Biochemist: The target is a bacterial HEPN domain-containing protein: MTAKRITTRKIERTKYVVYLKKAEEFYYTMLEAKNEKRWNAVGLNAIHCAISACDAVLVFHLGLRSSGDDHSDAADLLSTVSNIQDIKQKSKTLANILSKKNLVEYEDRDFLENEAETLIKLTTRFFDWVKSKIGT

The starting binder is this nanobody: QVQLVESGGGLVQAGGSLRLSCAASGSVSRILTTGWYRQAPGKQRDFLAVINGKDITNYADSVKGRFTISRDNAKNTAYLQMNSLKVEDTAVYYCAAFVLRYGLREYWGQGTQVTVSS

A model of the two together, with the target as the first chain:
């Protein structure tokens, strides 16, 4: 069995606040898009909120982030942070969020209201959890 | 602007303890995180510990269990309690404060020397 090589980039741990700020901006933009019923934009901002929030956790705890083309690597990296009790459950939540990336970005149809509402719920839970663990 | 002043360094025998202080002044309410770093001669600066505004902490593996970061918000001061010191801990110790205002702003103290003798 060949282990998957995850491309990472070293980041000073104290700079995690940059990624937390980015996640917050995507989160509020997601909510604005929801209010305007722009479901494609909801999906996009939900995905990027979750990615940036995960990067904040990874930088804070490991001093690195995923830098490859496969954003599913972020969930794999997150699962390696052993100091956090809920890490397995939240890594699965993140993987679920990220599994919708192709639907949001590359499918030749609109992202649907019910799909967007599901992503809003998952992303809100994930981001709230991140803020509880590393929020300022 | 934020100014940081480290104190509490000095000479200590291996196995001993020191407590470093990092007094912050200026626009201190904007500080999001405070960290401790060290630099031995000829080496790169090493991360040691970080604390944020909710007192959530993280440590480098090399000091976990021996060093404790804390802060006193009323005094705008962060601390690094260093126990079980080793000769390898000899370095200049720096505190840093990080603020997000028009991008990331980093403020560093002048450093305080810690020398651990065997």
């Amino acid at each position: 069995m060949t282990a998957k090589r995850i491309t990472t980039r070293k980041i000073e741990r104290t700079k995690y606040v940059v990624y937390l700020k980015k996640a917050e901006e995507f989160y509020y933009t997601m909510l604005e898009a929801k209010n305007e019923k722009r479901w494609n934009a909801v999906g996009l901002n939900a995905i990027h909120c979750a990615i940036s929030a995960c990067d904040a956790v990874l930088v804070f705890h490991l001093g690195l982030r995923s830098s490859g083309d496969d954003h599913s690597d972020a969930a794999d990296l997150l699962s390696t942070v052993s100091n956090i009790q809920d890490i397995k459950q939240k890594s699965k939540t993140l993987a679920n969020i990220l599994s919708k990336k192709n639907l949001v970005e590359y499918e030749d149809r609109d992202f649907l209201e019910n799909e967007a509402e599901t992503l809003i719920k998952l992303t809100t839970r994930f981001f709230d959890w991140v803020k509880s663990k590393i929020g300022t | 602007q934020v100014q940081l002043v480290e104190s509490g360094g000095g000479l200590v025998q291996a196995g001993g303890s020191l407590r470093l202080s990092c007094a912050a002044s200026g626009s201190v309410s904007r500080i999001l995180t405070t960290g401790w770093y060290r630099q031995a001669p000829g080496k790169q600066r090493d991360f040691l510990a970080v604390i944020n505004g909710k007192d959530i902490t993280n440590y480098a593996d090399s000091v976990k269990g021996r060093f404790t970061i804390s802060r006193d918000n009323a005094k705008n001061t962060a601390y690094l309690q260093m126990n079980s010191l080793k000769v390898e801990d000899t370095a200049v110790y720096y505190c840093a404060a990080f603020v997000l205002r028009y991008g990331l702003r980093e403020y560093w103290g002048q450093g305080t020397q810690v020398t651990v003798s065997s």

Structural biologist: All the structures and binding effects we discuss are computed predictions, and none is a measurement.

Biochemist: Numbering sequentially along each chain, the first change is Glu106Leu, in the nanobody's CDR3 loop. The glutamate forms a salt bridge with the target's Lys15. What happens?

Structural biologist: The design scores below the starting sequence, which remains the current lead. Its binding geometry is uncertain, but leucine cannot pair with a positive charge, and that may be the cost.

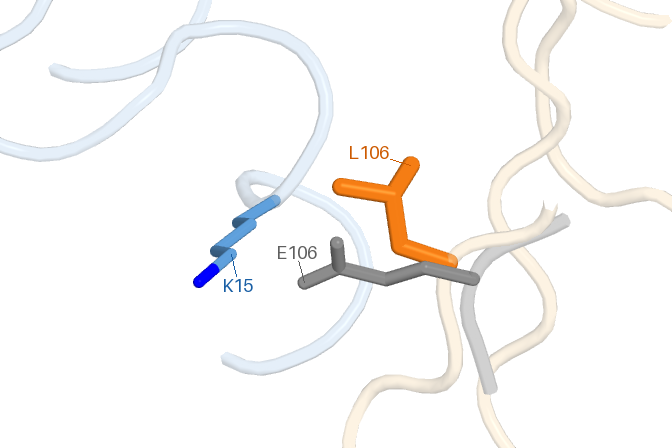
Glu106Leu laid onto the earlier pose near Lys15, with the old side chain gray, the new one orange and target residues blue. Only one of the repeated predictions is pictured each time, with dashes for its possible hydrogen bonds; a bond that most other predictions lack is treated as absent in the text.

Biochemist: In CDR2, Asn52 hydrogen-bonds to the target's Tyr16 and to the backbone of its Ile134 and Gly135. What about Asn52Phe?

Structural biologist: That is predicted to be damaging. The ring cannot be placed reliably, though a likely problem is that it has no polar group to take over the amide's hydrogen bonds.

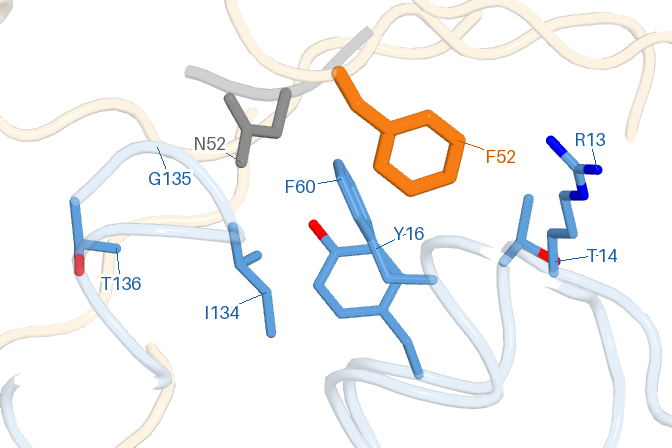
Asn52Phe among target residues including Tyr16, Phe60, Ile134 and Gly135.

Biochemist: And Asn52Met, a flexible side chain in place of the same amide?

Structural biologist: It also scores below the current lead, with no dependable picture of its contacts. Flexibility presumably cannot make up for the missing hydrogen bonds.

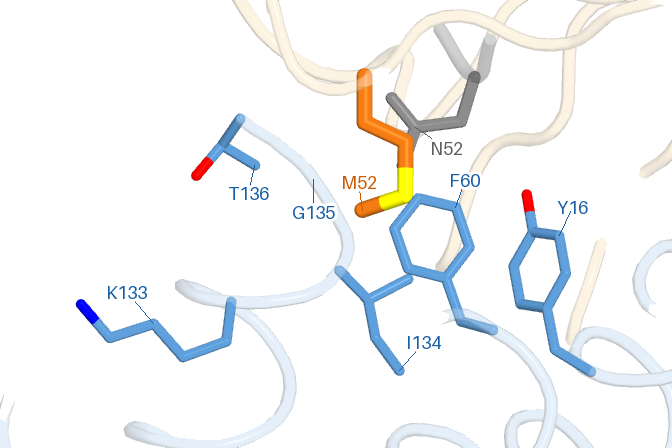
Asn52Met with the target's Tyr16, Phe60 and Lys133 through Thr136.

Biochemist: Suppose Asn52Gln lengthens that amide, while Lys54Trp replaces a CDR2 lysine lying against the target's Gly135 and Thr136.

Structural biologist: The pair is predicted to be damaging, and its arrangement on the target is unresolved. Glutamine may overreach asparagine's partners, or tryptophan may be too bulky, but the effects cannot be separated.

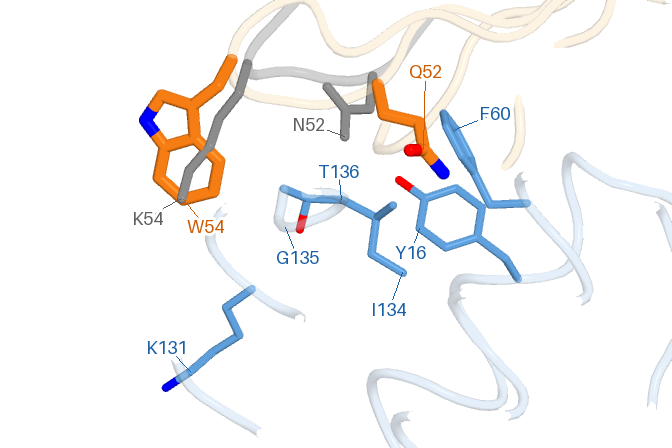
Asn52Gln and Lys54Trp overlaid on the earlier pose, near the target's Tyr16, Ile134, Gly135 and Thr136.

Biochemist: Lys54Asp reverses the charge at that spot by the target's chain end. It comes with Leu104Ile in CDR3, where leucine touches the target's Lys15 and Val18. How do they fare?

Structural biologist: Together they score below the current lead. Without a trustworthy pose, I can only suggest that aspartate loses the long lysine's contact, or that isoleucine's branching fits less well. Either could be responsible.

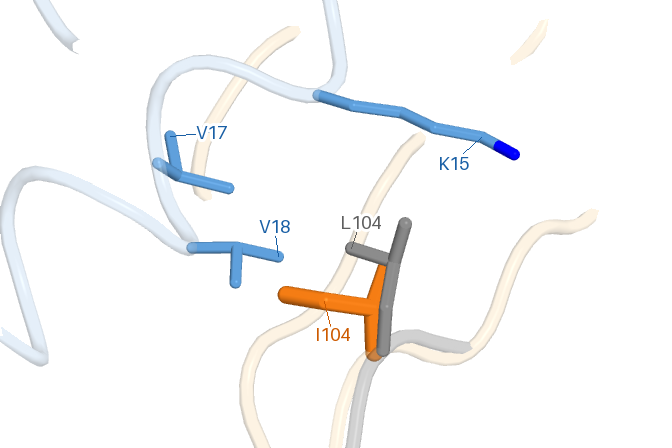
Leu104Ile superimposed on the earlier pose beside the target's Lys15, Val17 and Val18.

Biochemist: Back to the binder glutamate that pairs with the target's Lys15. What does Glu106Trp do?

Structural biologist: It is predicted to be tolerated, scoring about level with the current lead, and is not carried forward. Its contacts are uncertain. An indole can lie against a lysine and interact with its charge, which might explain why tryptophan substitutes where leucine does not.

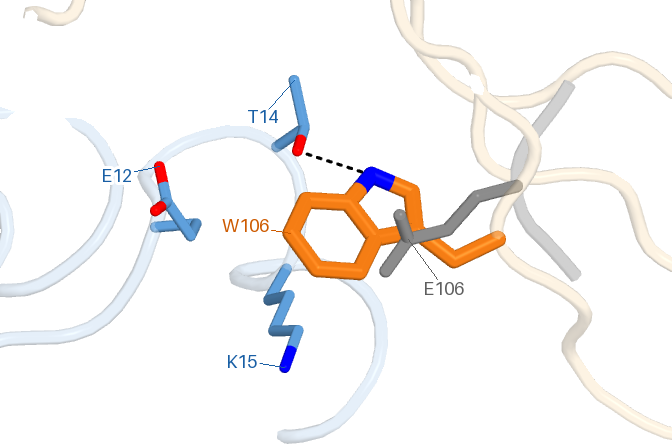
Glu106Trp with the target's Glu12, Thr14 and Lys15.

Biochemist: Thr33, in CDR1, rests against the target's Tyr16 and Val17. How does Thr33Phe compare?

Structural biologist: This design scores below the current lead. No clear binding arrangement emerges, but the ring may need more room than a small threonine leaves.

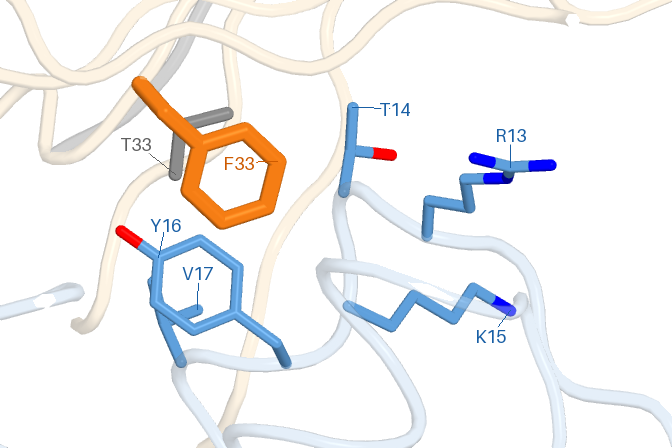
Thr33Phe placed on the earlier pose alongside target residues Arg13 through Val17.

Biochemist: In CDR3, Phe98 contacts the target's Thr14. What is the prediction for Phe98Leu?

Structural biologist: The change is predicted to be damaging. Leucine's placement is in doubt, although it probably covers less of the target than the broad aromatic ring does.

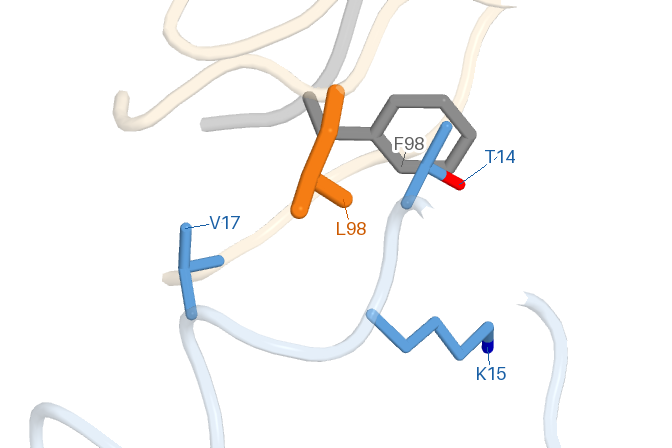
Phe98Leu near the target's Thr14, Lys15 and Val17.

Biochemist: Asn52Leu keeps roughly the shape of the asparagine that bonds to the target's Tyr16 and backbone. Where does it land?

Structural biologist: It scores below the current lead, again without a settled pose. Since even a similarly sized replacement loses, I infer that this position depends on a short, precisely placed polar group.

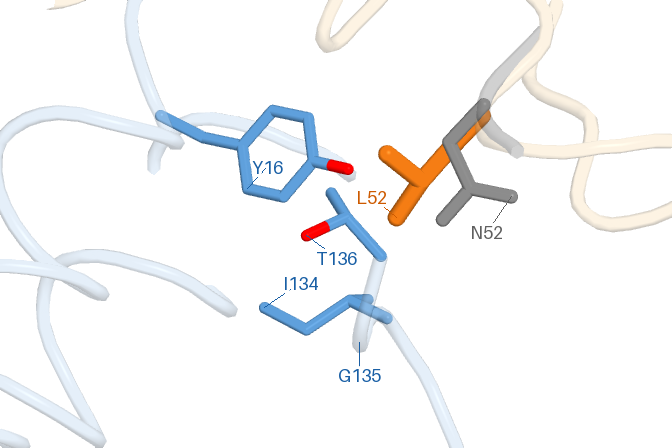
Asn52Leu overlaid on the earlier pose with the target's Tyr16, Ile134, Gly135 and Thr136.

Biochemist: What about Leu104Tyr, at the binder leucine next to the target's Lys15 and Val18?

Structural biologist: Tyrosine there is predicted to be damaging. I cannot assign its contacts, but a longer, rigid side chain with a polar tip may suit that surface poorly.

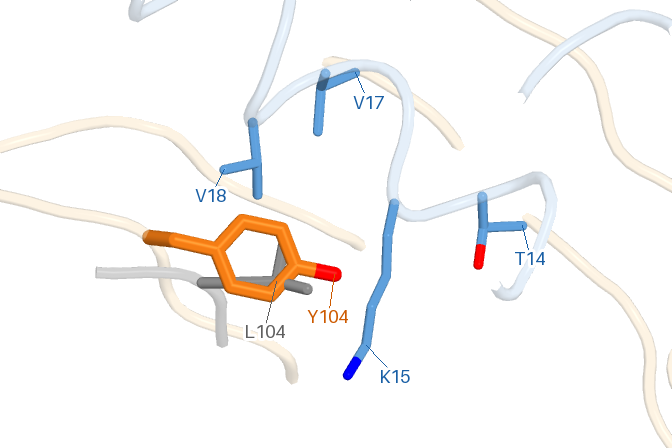
Leu104Tyr beside the target's Thr14, Lys15, Val17 and Val18.

Biochemist: Lys54Leu alters only the lysine that leans on the target's Gly135 and Thr136. What follows?

Structural biologist: The design scores below the current lead, and its geometry is unclear. Lysine's reach, or its positive charge near the target's C-terminus, may offer something leucine lacks.

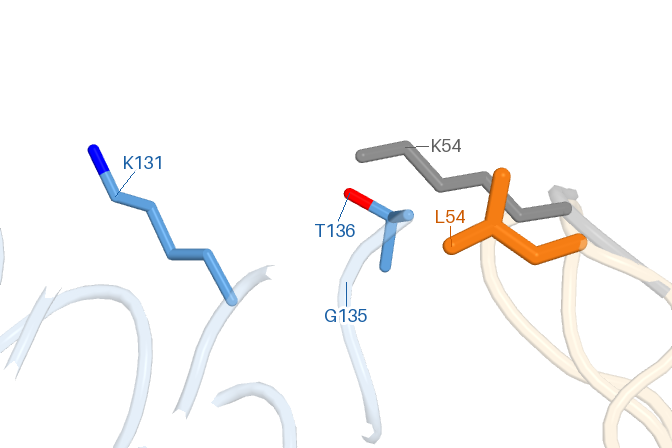
Lys54Leu with the target's Lys131, Gly135 and Thr136.

Biochemist: Val50 in CDR2 sits against the target's Thr14 and Phe60. What if Val50Thr swaps a methyl for a hydroxyl?

Structural biologist: That is predicted to be damaging, so the starting sequence is still the current lead. There is no reliable pose, but the shapes are so similar that polarity is the likely cause. Burying a hydroxyl without a partner is costly.

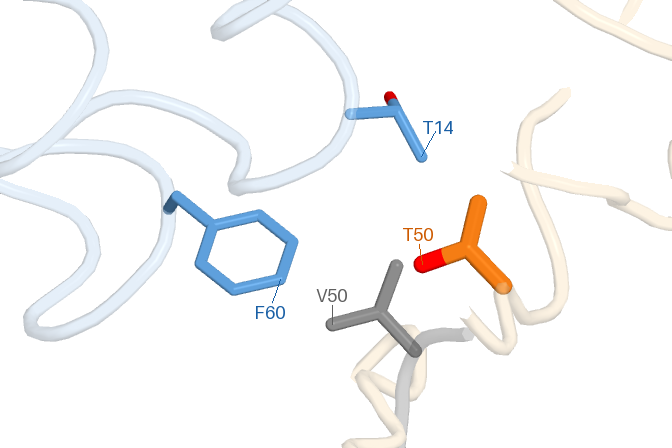
Val50Thr near the target's Thr14 and Phe60.

Biochemist: Now take Thr57Phe in CDR2 with Tyr102Arg in CDR3. Thr57 only grazes the target's Phe60, and Tyr102 has no consistent contact with the target.

Structural biologist: This design scores above the starting sequence and becomes the current lead, with both changes kept. Phe57 still just brushes Phe60, and Arg102 finds no regular partner. Elsewhere, the binder's Asn58 gains a hydrogen bond to the backbone of target Phe60 and loses one to target Arg13, while the binder's Leu32 parts from target Thr136. These contacts do not clearly explain the gain, and neither change can be credited alone.

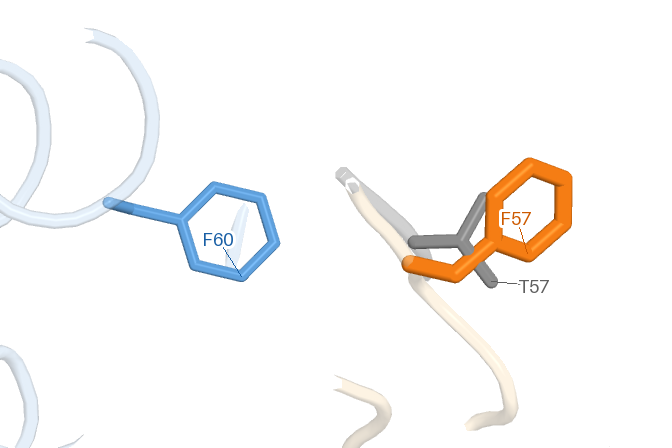
Thr57Phe beside the target's Phe60.

Biochemist: On that background, what about Lys54Asn with Phe98Trp? The lysine meets the target's Gly135 and Thr136, and the phenylalanine now touches its Thr14 and Lys15.

Structural biologist: The combination scores far below the current lead and cannot be positioned with confidence. Tryptophan may crowd the interface, and asparagine may give up lysine's reach and charge, but their shares of the loss are unknown.

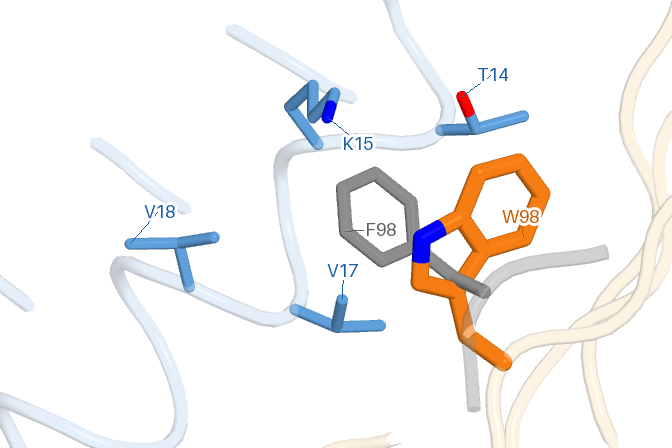
Phe98Trp with the target's Thr14, Lys15, Val17 and Val18.

Biochemist: In the current lead, Leu104 lies against the target's Val17 and Val18. What does Leu104Ala do?

Structural biologist: It is predicted to be tolerated, scoring about the same, and leucine stays. Alanine only skims Val18. The binder's Asn52 also loses its backbone hydrogen bond with target Ile134, and its Ile56 loses contact with target Lys133. Leucine's packing apparently adds little, and the position seems to accept trimming more readily than the bulk of tyrosine.

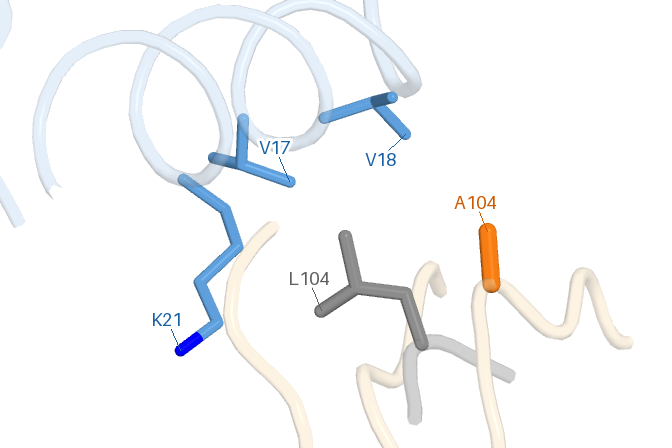
Leu104Ala near the target's Val17, Val18 and Lys21.

Biochemist: The binder's Thr33 now hydrogen-bonds to the backbone of target Thr14 and touches target Tyr16. How does Thr33Val fare?

Structural biologist: It is predicted to be advantageous, and this design becomes the current lead. Valine gives up the hydrogen bond and nestles against the target's Tyr16 and Val17. Nonpolar contact probably outweighs that bond here, provided the side chain stays compact, which would also fit the loss with phenylalanine.

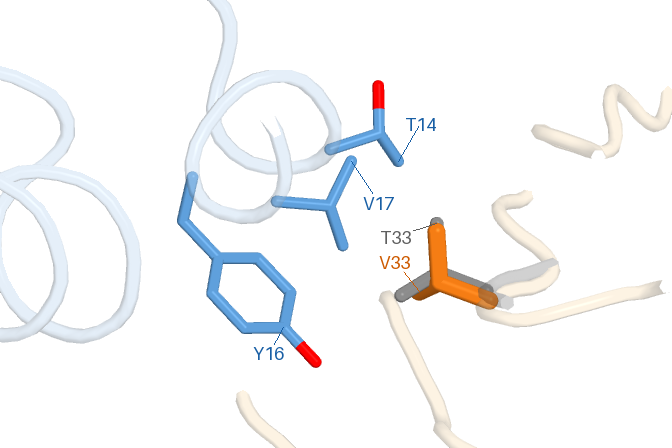
Thr33Val with the target's Thr14, Tyr16 and Val17.

Biochemist: Leu100 in CDR3 rests on the target's Lys21. What happens with Leu100Glu?

Structural biologist: The design scores far above the current lead and replaces it. Glu100 forms a salt bridge with Lys21, so the likely reason is that a positive charge formerly facing a hydrocarbon now has a complementary partner. The binder's Arg30 and Tyr37 also gain hydrogen bonds to the target backbone, at Thr136 and Thr14 respectively, and its Glu106 regains the salt bridge with target Lys15. That suggests the whole interface is better seated.

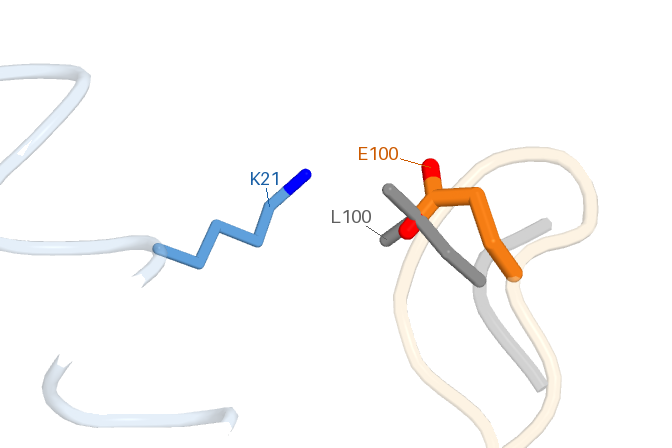
Leu100Glu beside the target's Lys21.

Biochemist: The binder's Phe98 now spans the target's Thr14, Lys15, Val17 and Val18. What does Phe98Leu do in this setting?

Structural biologist: It is again predicted to be damaging, so phenylalanine stays. Leucine reaches only Thr14 and Val17, and the binder's Arg30 loses its hydrogen bond to the backbone of target Thr136. The ring's breadth seems to be what covers this patch.

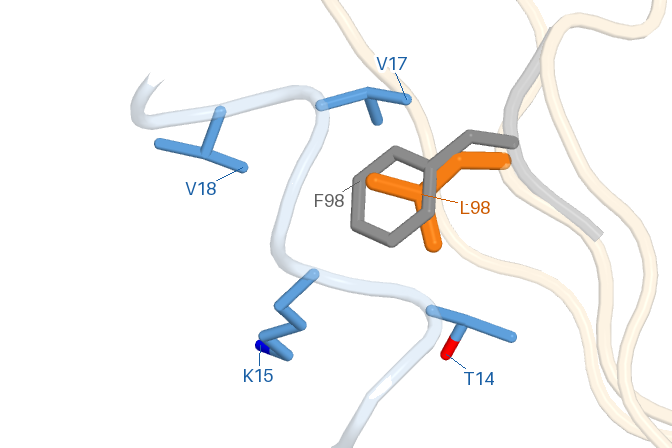
Phe98Leu among the target's Thr14, Lys15, Val17 and Val18.

Biochemist: Which design is best overall?

Structural biologist: The one carrying Thr33Val, Thr57Phe, Leu100Glu and Tyr102Arg. It scores far above the starting nanobody, and its interface is predicted with confidence.

Its sequence is: QVQLVESGGGLVQAGGSLRLSCAASGSVSRILVTGWYRQAPGKQRDFLAVINGKDIFNYADSVKGRFTISRDNAKNTAYLQMNSLKVEDTAVYYCAAFVERRGLREYWGQGTQVTVSS

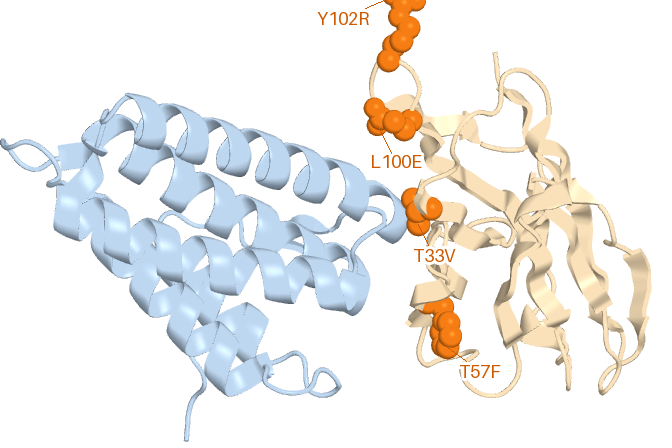
The final complex, with the target pale blue, the binder pale orange and side chains that differ from the start as orange spheres.

Biochemist: So what does this target want from a binder?

Structural biologist: The predictions favor fitted nonpolar side chains supported by complementary charges. The target's helical stretch from Thr14 to Val18 suits a compact valine at binder position 33 and phenylalanine at 98. Its Phe60 is met by the binder's Val50 and Ile56. Glutamate at binder position 100, opposite target Lys21, brings the largest predicted gain. Glutamate at 106 pairs with target Lys15, although tryptophan is tolerated there.

Near the target's C-terminus, the predictions favor keeping the binder's Asn52 for its hydrogen bonds, with Lys54 beside it. The binder's Arg30, Tyr37 and Asn58 add further hydrogen bonds, its Phe47 lies against target Arg13, and its Arg45 forms a salt bridge with target Glu12, but no design tests those positions.

On the binder, the predictions argue against phenylalanine's bulk at 33, tyrosine's at 104, a hydroxyl at 50, a nonpolar replacement at 52, and leucine at 54, 98 or 106. Added hydrophobicity appears to help only where the side chain fits the space and faces a nonpolar part of the target.